# Reshaping a minibinder against a Lactobacillus DUF2513 protein

The surface this binder covers is mostly β-strand, edged by a loop and a short stretch of helix. It mixes exposed backbone and hydrophobic side chains with a few charged groups. It belongs to a DUF2513 domain-containing protein from Lactobacillus, and the binder is a helical minibinder of 64 residues.

Target sequence: MKLNNDCVRDILLFIEANQISGKALHVDSIMKSLKSTGYKEDEIKYALSKLDETPYVNFDLTEYNGLVLGGISGALTWEGHQFLDNIRNKTTWENVKSNIKEKVGNASITIIAAVAESYIKNKLGLN

Starting binder: MKKLSLDEFKALFDERYAELKATGNYGAESIADLYNALTLQMIDSFQVQSRARRYVVKNVFEKL

Modelled complex:
């Protein structure tokens, strides 16, 4: 199944906006919000599973046979905040996605993060 | 409405899971539905609900 990068970004934005320190943010809440935005259940669950493989979010997901069945989210990690900050701006995000599509067609979250960081540094004249 | 403690969650989950098993028609998805429904009634603490998940994983999902 292909990872929907917009879904990944929207999950992170939702967690940032709705997670409260020490409290549980339910996967059901993430599912409801992203479904209302227009993502399909399979897309959201796949994006959650892939984000759980990164160091970006303190997830505690219930998975069985590779399928997310539920769980809770804690806070974004330091790494998660940095990644989200690099892709938060809509124009920046569109440029990062366009660059990846043009040059390689598709990329892992790790490569997207590297491209986003490089794009931001170049825009600020730090390269 | 009273929020479930970890011990109250365990007792209620065990009771509802026994009822679910008695139907003879259950699996990972229906068990997860039960778990998810009960965690929504728990004390709103990441640590407490994470422990509830570990209880269900250890006592149920690892035995499937």
């Amino acid at each position: 199944m292909k990872l929907n990068n917009d879904c990944v970004r929207d999950i992170l934005l939702f967690i940032e906006a709705n997670q409260i320190s020490g409290k549980a943010l339910h996967v059901d809440s993430i599912m409801k919000s992203l479904k209302s935005t227009g993502y399909k259940e399979d897309e959201i669950k796949y994006a959650l599973s892939k984000l759980d493989e990164t160091p970006y979010v303190n997830f505690d997901l219930t998975e069985y046979n590779g399928l997310v069945l539920g769980g809770i989210s804690g806070a974004l990690t330091w790494e998660g905040h940095q990644f989200l900050d690099n892709i938060r701006n809509k124009t920046t995000w569109e440029n990062v996605k366009s660059n990846i599509k043009e040059k390689v067609g598709n990329a892992s979250i790790t490569i997207i993060a590297a491209v986003a960081e490089s794009y931001i540094k170049n825009k600020l004249g730090l390269n | 409405m009273k929020k479930l403690s970890l011990d109250e969650f365990k007792a209620l989950f065990d009771e509802r899971y026994a009822e679910l098993k008695a139907t003879g028609n259950y699996g990972a998805e229906s068990i997860a539905d039960l778990y998810n429904a009960l965690t929504l009634q728990m004390i709103d603490s990441f640590q407490v609900q994470s422990r509830a998940r570990r209880y269900v994983v250890k006592n149920v999902f690892e035995k499937l």

Binder helices 2 and 3 and the loop between them supply most of the contacts. All structures and outcomes here are computed, and none comes from an experiment. Each variant is compared with the baseline, the best design so far. Residues belong to the binder unless identified as the target's.

## Y35M+S50H+R53D

The predicted effect of Y35M+S50H+R53D is strongly unfavorable for binding, and no reliable pose emerges. In the baseline, helix 3 holds target D60 through a hydrogen bond from S50 and a salt bridge from R53, while Y35 only grazes target T62 and G71. An aspartate at 53 would face a like charge, a plausible problem, though the three changes cannot be separated.

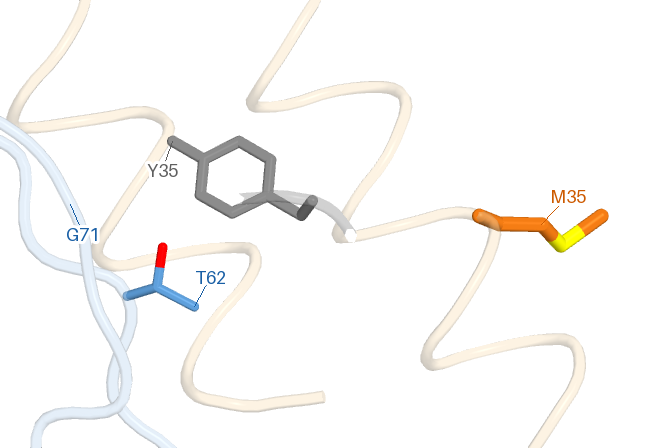
Y35M near target T62 and G71, overlaid on the baseline pose, with the old side chain gray, the new one orange and target residues blue. Only one of the repeated predictions is pictured each time, with dashes for its possible hydrogen bonds; some don't hold up in repeat predictions, and the text doesn't count them.

## D44H+F46P+Q49L

If the binder undergoes D44H+F46P+Q49L, its complex is expected to form far less readily, and its position becomes uncertain. All three original residues touch the target loop spanning G22 to H26. F46 also lies across target I72, S73 and G74 and makes a backbone hydrogen bond with target G22. Proline has neither the ring for that packing nor an amide hydrogen to donate, making it the likeliest culprit.

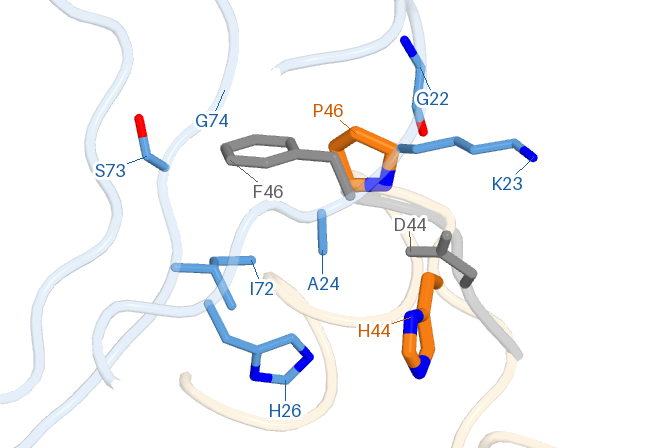
F46P and D44H, overlaid on the baseline pose, beside target G22 to A24, H26 and I72 to G74.

## L40Y+D44G+S50K

With L40Y+D44G+S50K, predicted binding deteriorates versus the baseline. Y40 keeps the contact with target H26 and adds a hydrogen bond to target D28. However, G44 gives up the packing on target K23, K50 rests against target D60 without the serine's hydrogen bond, and Q49 loses its bond to target H26. The losses apparently outweigh the gain.

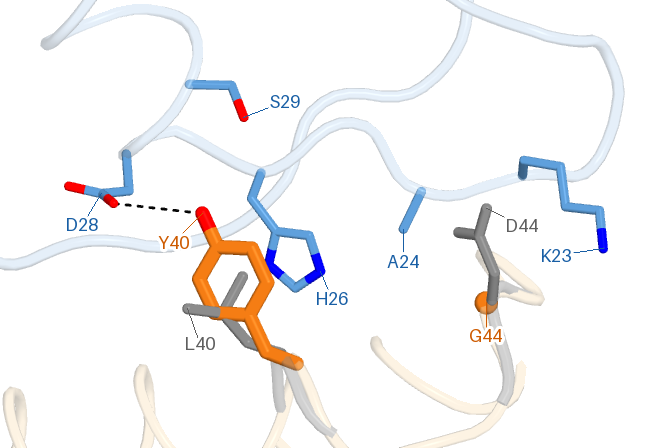
D44G and L40Y with target K23, A24, H26 and D28.

## E29Y+S45K+F46Y

Given E29Y+S45K+F46Y, the modelled complex seems much more loosely bound, with no dependable arrangement. E29 in helix 2 and S45 in the loop are only marginal contacts, whereas F46 is closely surrounded by the target. Its site may accommodate an extra hydroxyl poorly, and K45 could add a positive charge near target K23.

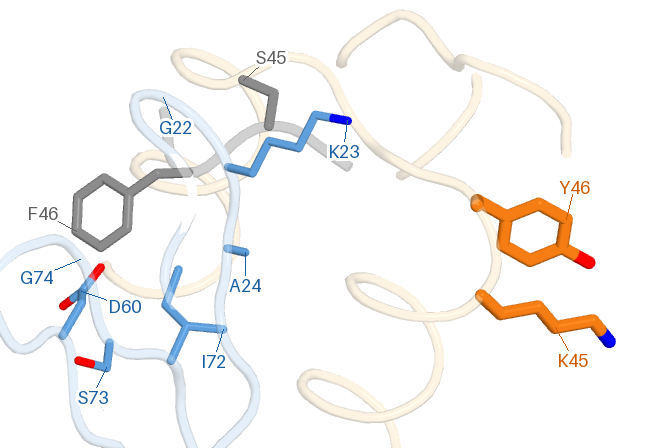
F46Y and S45K, overlaid on the baseline pose, near target G22 to A24, D60 and I72 to G74.

## L40V+F61R

In the L40V+F61R variant, predicted recognition of the target is poorer. The shorter V40 no longer reaches target H26. F61, late in helix 3, spans target T62, Y64 and L69, but arginine retains only the tyrosine contact. The binder shifts, and helix 2 trades its original contacts, including the N36 hydrogen bond, for packing on target G66, L67 and L69. A charged side chain probably suits this largely hydrophobic patch badly.

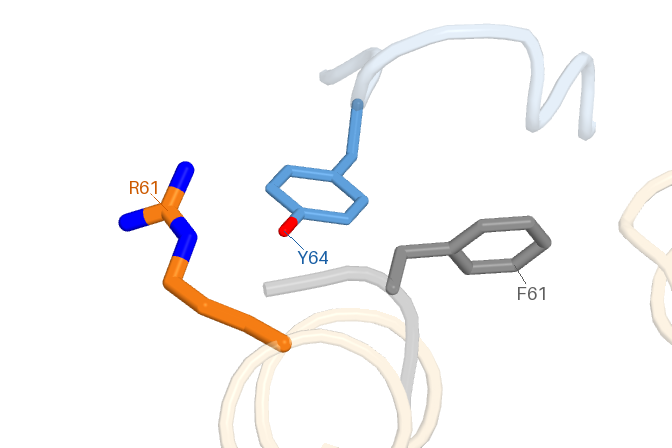
F61R beside target Y64, with the old binder overlaid on the new pose.

## N36L+S45V+F61V

Once N36L+S45V+F61V is introduced, the design is predicted to bind much more weakly and cannot be placed with confidence. Leucine cannot reproduce the hydrogen bond from N36 to the backbone of target L69, and valine offers much less surface than F61. Two neighboring anchors are thus probably weakened together, while position 45 has little contact to lose.

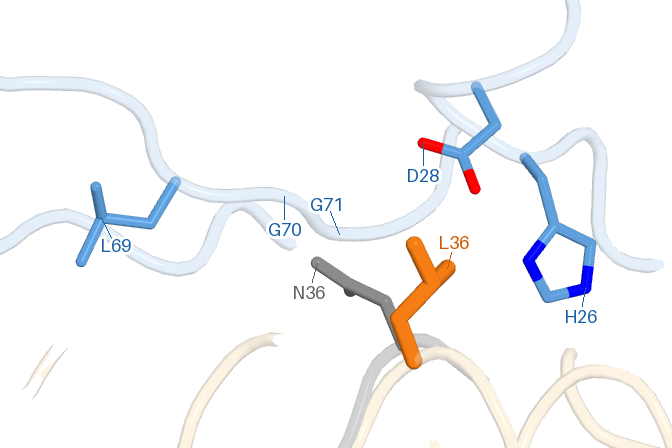
N36L, overlaid on the baseline pose, near target H26, D28 and L69 to G71.

## R16K+S45D+Q49I

The computed effect of R16K+S45D+Q49I is favorable for binding, and this becomes the baseline. Q49 touches target A24 and hydrogen-bonds to target H26; isoleucine instead packs on target I72. That hydrophobic pairing is the most visible explanation, although it is not tested alone. D45 merely brushes target G22, and position 16 in helix 1 makes no lasting contact.

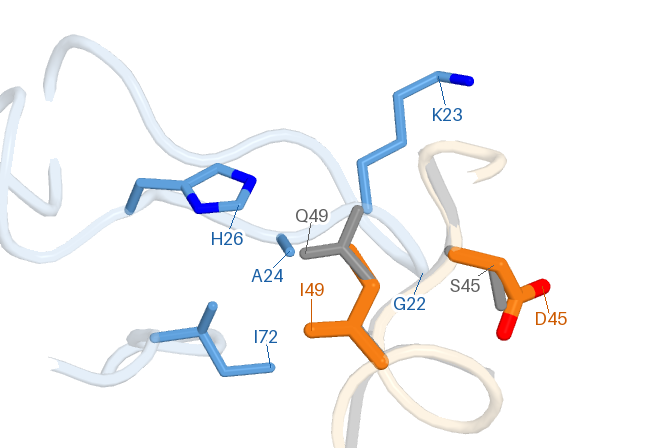
Q49I and S45D with target G22 to A24, H26 and I72.

## E29M+N36K+D45T

If the binder takes on E29M+N36K+D45T, the complex is predicted to form much less readily. K36 gains a salt bridge to target D28 but abandons the backbone of target L69, and D44 loses its hydrogen bond to the backbone of target A24. Positions 29 and 45 remain peripheral. An exposed ion pair seems a poor exchange for two bonds to the main chain.

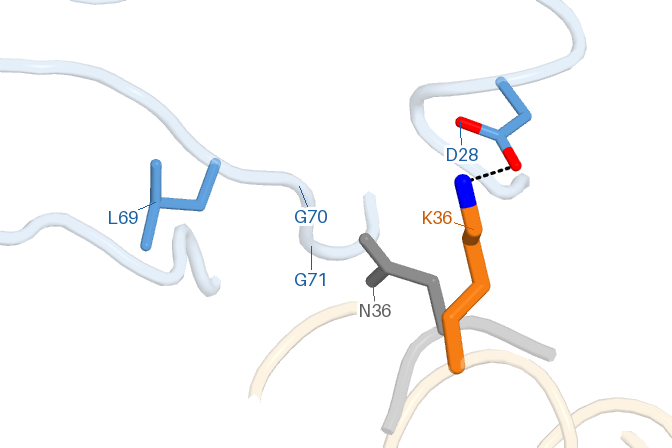
N36K with target D28 and L69 to G71.

## N36A+L40F+F46A

Under N36A+L40F+F46A, modelled binding deteriorates sharply, leaving no convincing pose. The alanines remove both the amide that binds the backbone of target L69 and the ring that covers target I72 to G74. Whatever a phenylalanine at 40 might offer target H26, it appears not to compensate.

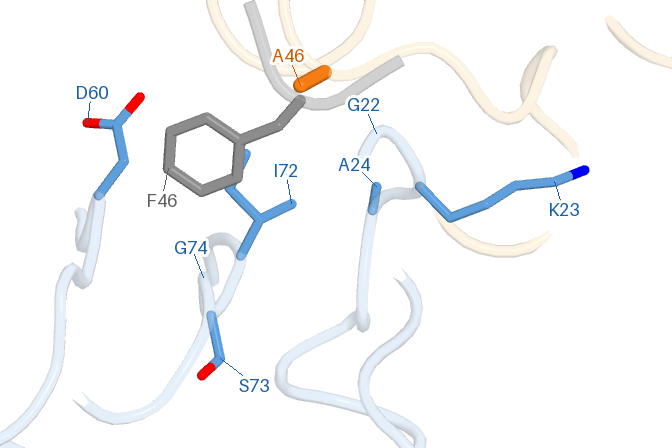
F46A near target G22 to A24, D60 and I72 to G74.

## M1P+A28P+L40Q

With M1P+A28P+L40Q, the predicted complex seems more tightly bound, and all three changes are carried forward. P28 packs on target Y64 as alanine does, and Q40 preserves the contact with target H26 while placing a polar group near target D28. Position 1 stays clear of the target. R53 gains a hydrogen bond to the backbone of target L61, but the contacts single out no one change.

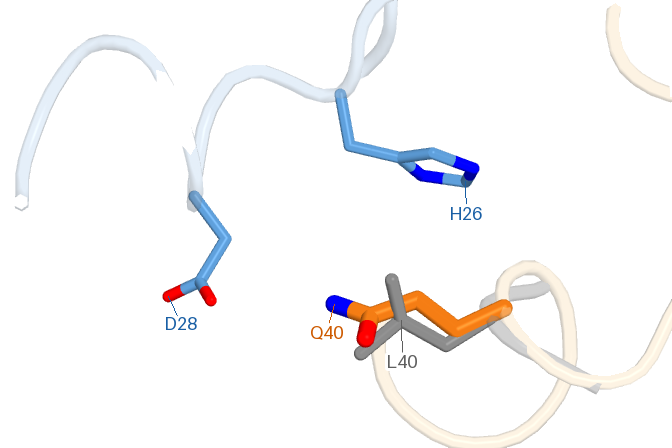
L40Q beside target H26 and D28.

## Q40P+F46Y

In the Q40P+F46Y variant, computed recognition falls below the baseline. P40 nearly loses touch with target H26 and may distort helix 2. Y46 keeps the phenylalanine's contacts and even adds a hydrogen bond to the backbone of target N58. Tyrosine can therefore fit here in the model, and the decline may owe more to the proline.

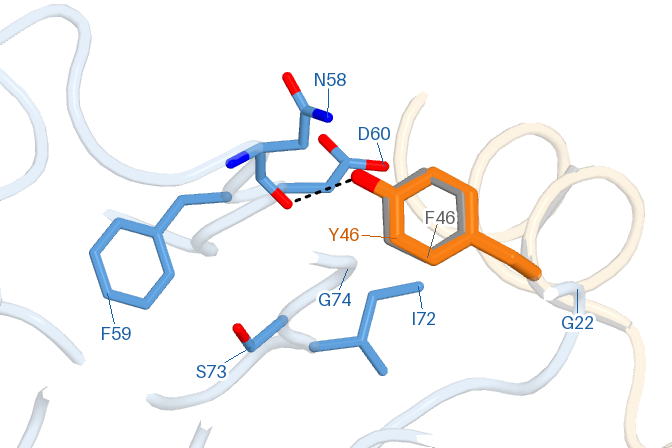
F46Y with target G22, N58 to D60 and I72 to G74.

## E15A+Y35L

Once E15A+Y35L is introduced, the design is predicted to bind far more tightly and becomes the baseline. Position 15 lies away from the interface, and L35 only skims target T62. The differences show up nearby: R53 leaves target D60 and the L61 backbone to hydrogen-bond with target T62 and pack on target G71, while F46 picks up target A24. Removing the bulky tyrosine may give the arginine room to settle.

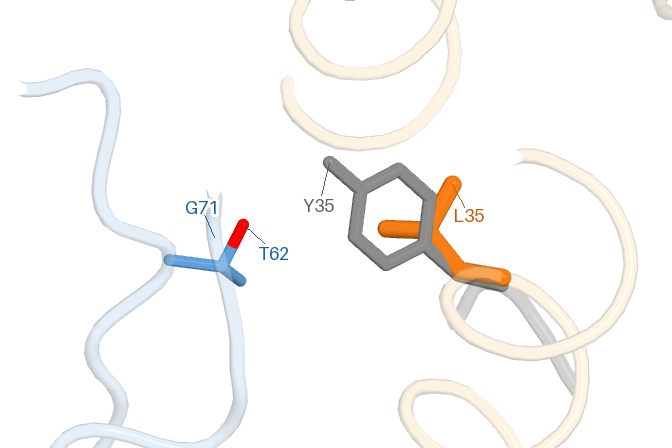
Y35L near target T62 and G71.

## N36L+R54K

The expected effect of N36L+R54K is unfavorable for binding. L36 packs on target H26 and D28 but forfeits the bond to the backbone of target L69, and Q40 loses the hydrogen bond it now makes to target D28. In this baseline R54 supplies the salt bridge to target D60; K54 does not, and R53 returns to that aspartate. Either change could be costly.

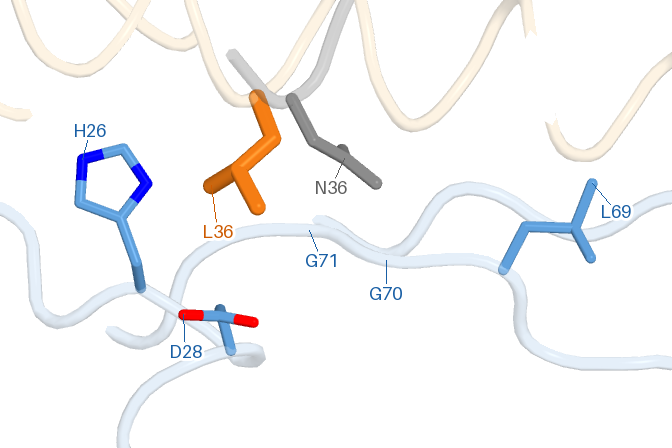
N36L with target H26, D28 and L69 to G71.

## A15E+P28A+S30T

If the binder undergoes A15E+P28A+S30T, the complex is predicted to form about as readily, so the baseline stays. A28 packs on target Y64 much as proline does, F61 regains contact with that tyrosine, and positions 15 and 30 make no stable contact. Since E15 returns at little apparent cost, Y35L probably accounts for the earlier large gain.

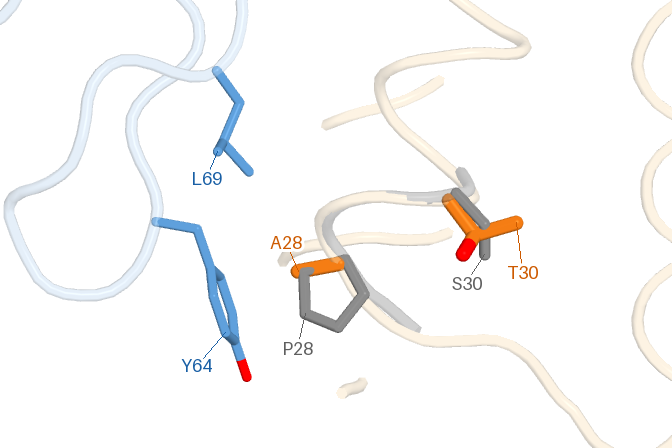
P28A and S30T near target Y64 and L69.

## E29R+L35M+D44P

For E29R+L35M+D44P, predicted binding slips versus the baseline. R29 brings a positive charge close to target K45, and P44 keeps a backbone bond with target A24 but loses target K23. M35 packs on target T62, while R53 leaves target G71 and returns to target D60. Charge repulsion, lost packing and crowding of the arginine may all contribute.

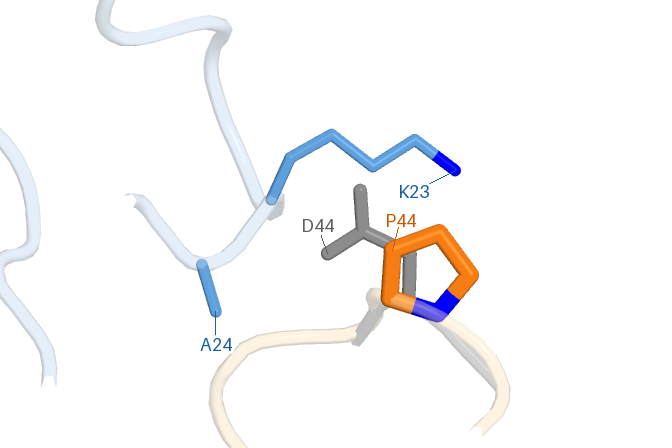
D44P beside target K23 and A24.

## D44K+R53N+F61W

With D44K+R53N+F61W, the modelled complex seems far more loosely bound. K44 loses the aspartate's hold on target K23 and A24, perhaps through repulsion from that lysine. N53 is apparently too short to reach target T62, G71 and I72, and Q40 loses its bond to target D28. W61 does extend over target T62, Y64 and L69 and bonds to the backbone of target E63, but any benefit is masked.

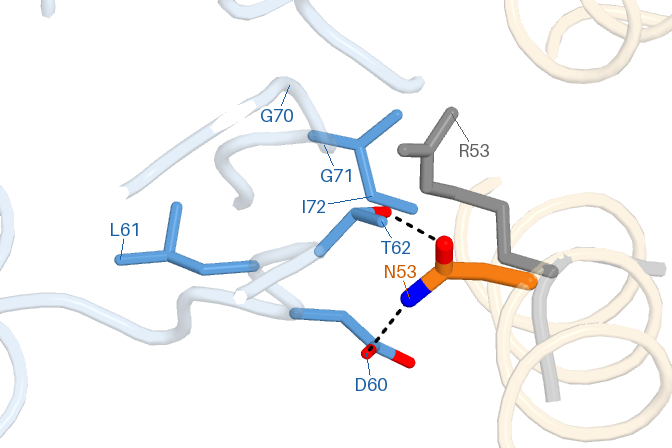
R53N near target D60 to T62 and G70 to I72.

## The final design

The best design is the E15A+Y35L variant, which also carries R16K+S45D+Q49I and M1P+A28P+L40Q. Its interface is modelled with confidence, and its predicted binding is far better than that of the start.

Final binder: PKKLSLDEFKALFDAKYAELKATGNYGPESIADLLNALTQQMIDDFQVISRARRYVVKNVFEKL

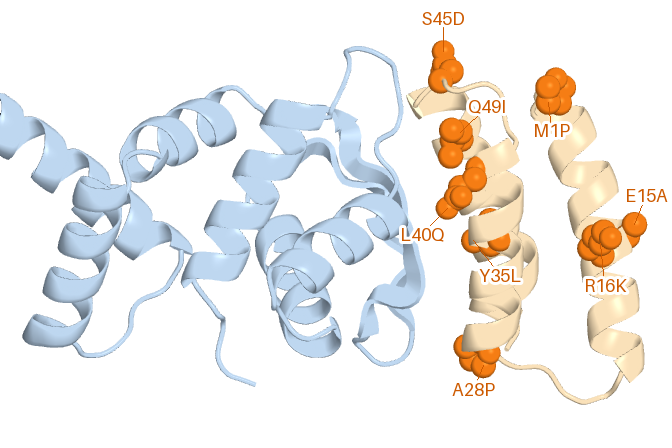
The final complex, with the target pale blue, the binder pale orange and side chains that differ from the start as orange spheres.

## What this target wants from a binder

At the target's loop, the predictions favor an aspartate at binder position 44, against target K23 and A24, and a phenylalanine at 46, covering target I72 to G74. Isoleucine at 49 adds hydrophobic packing on target I72.

Across the strands, they favor serine at 50 and arginine at 54 for target D60, with R53 reaching target T62 and G71 and a compact leucine nearby at 35. Helix 2 does best with asparagine at 36 for the backbone of target L69 and glutamine at 40 for target H26 and D28. Proline or alanine at 28, alanine at 32, an aromatic at 61 and leucine at 64 cover the patch formed by target T62, Y64 and L69.

The predictions discourage replacing N36, D44 or R53, removing the ring at 46 or 61, and placing positive charges near the target's lysines. Because the changes come in groups, these preferences are inferences. New contacts repeatedly fail to rescue variants that surrender existing hydrogen bonds to the target's backbone.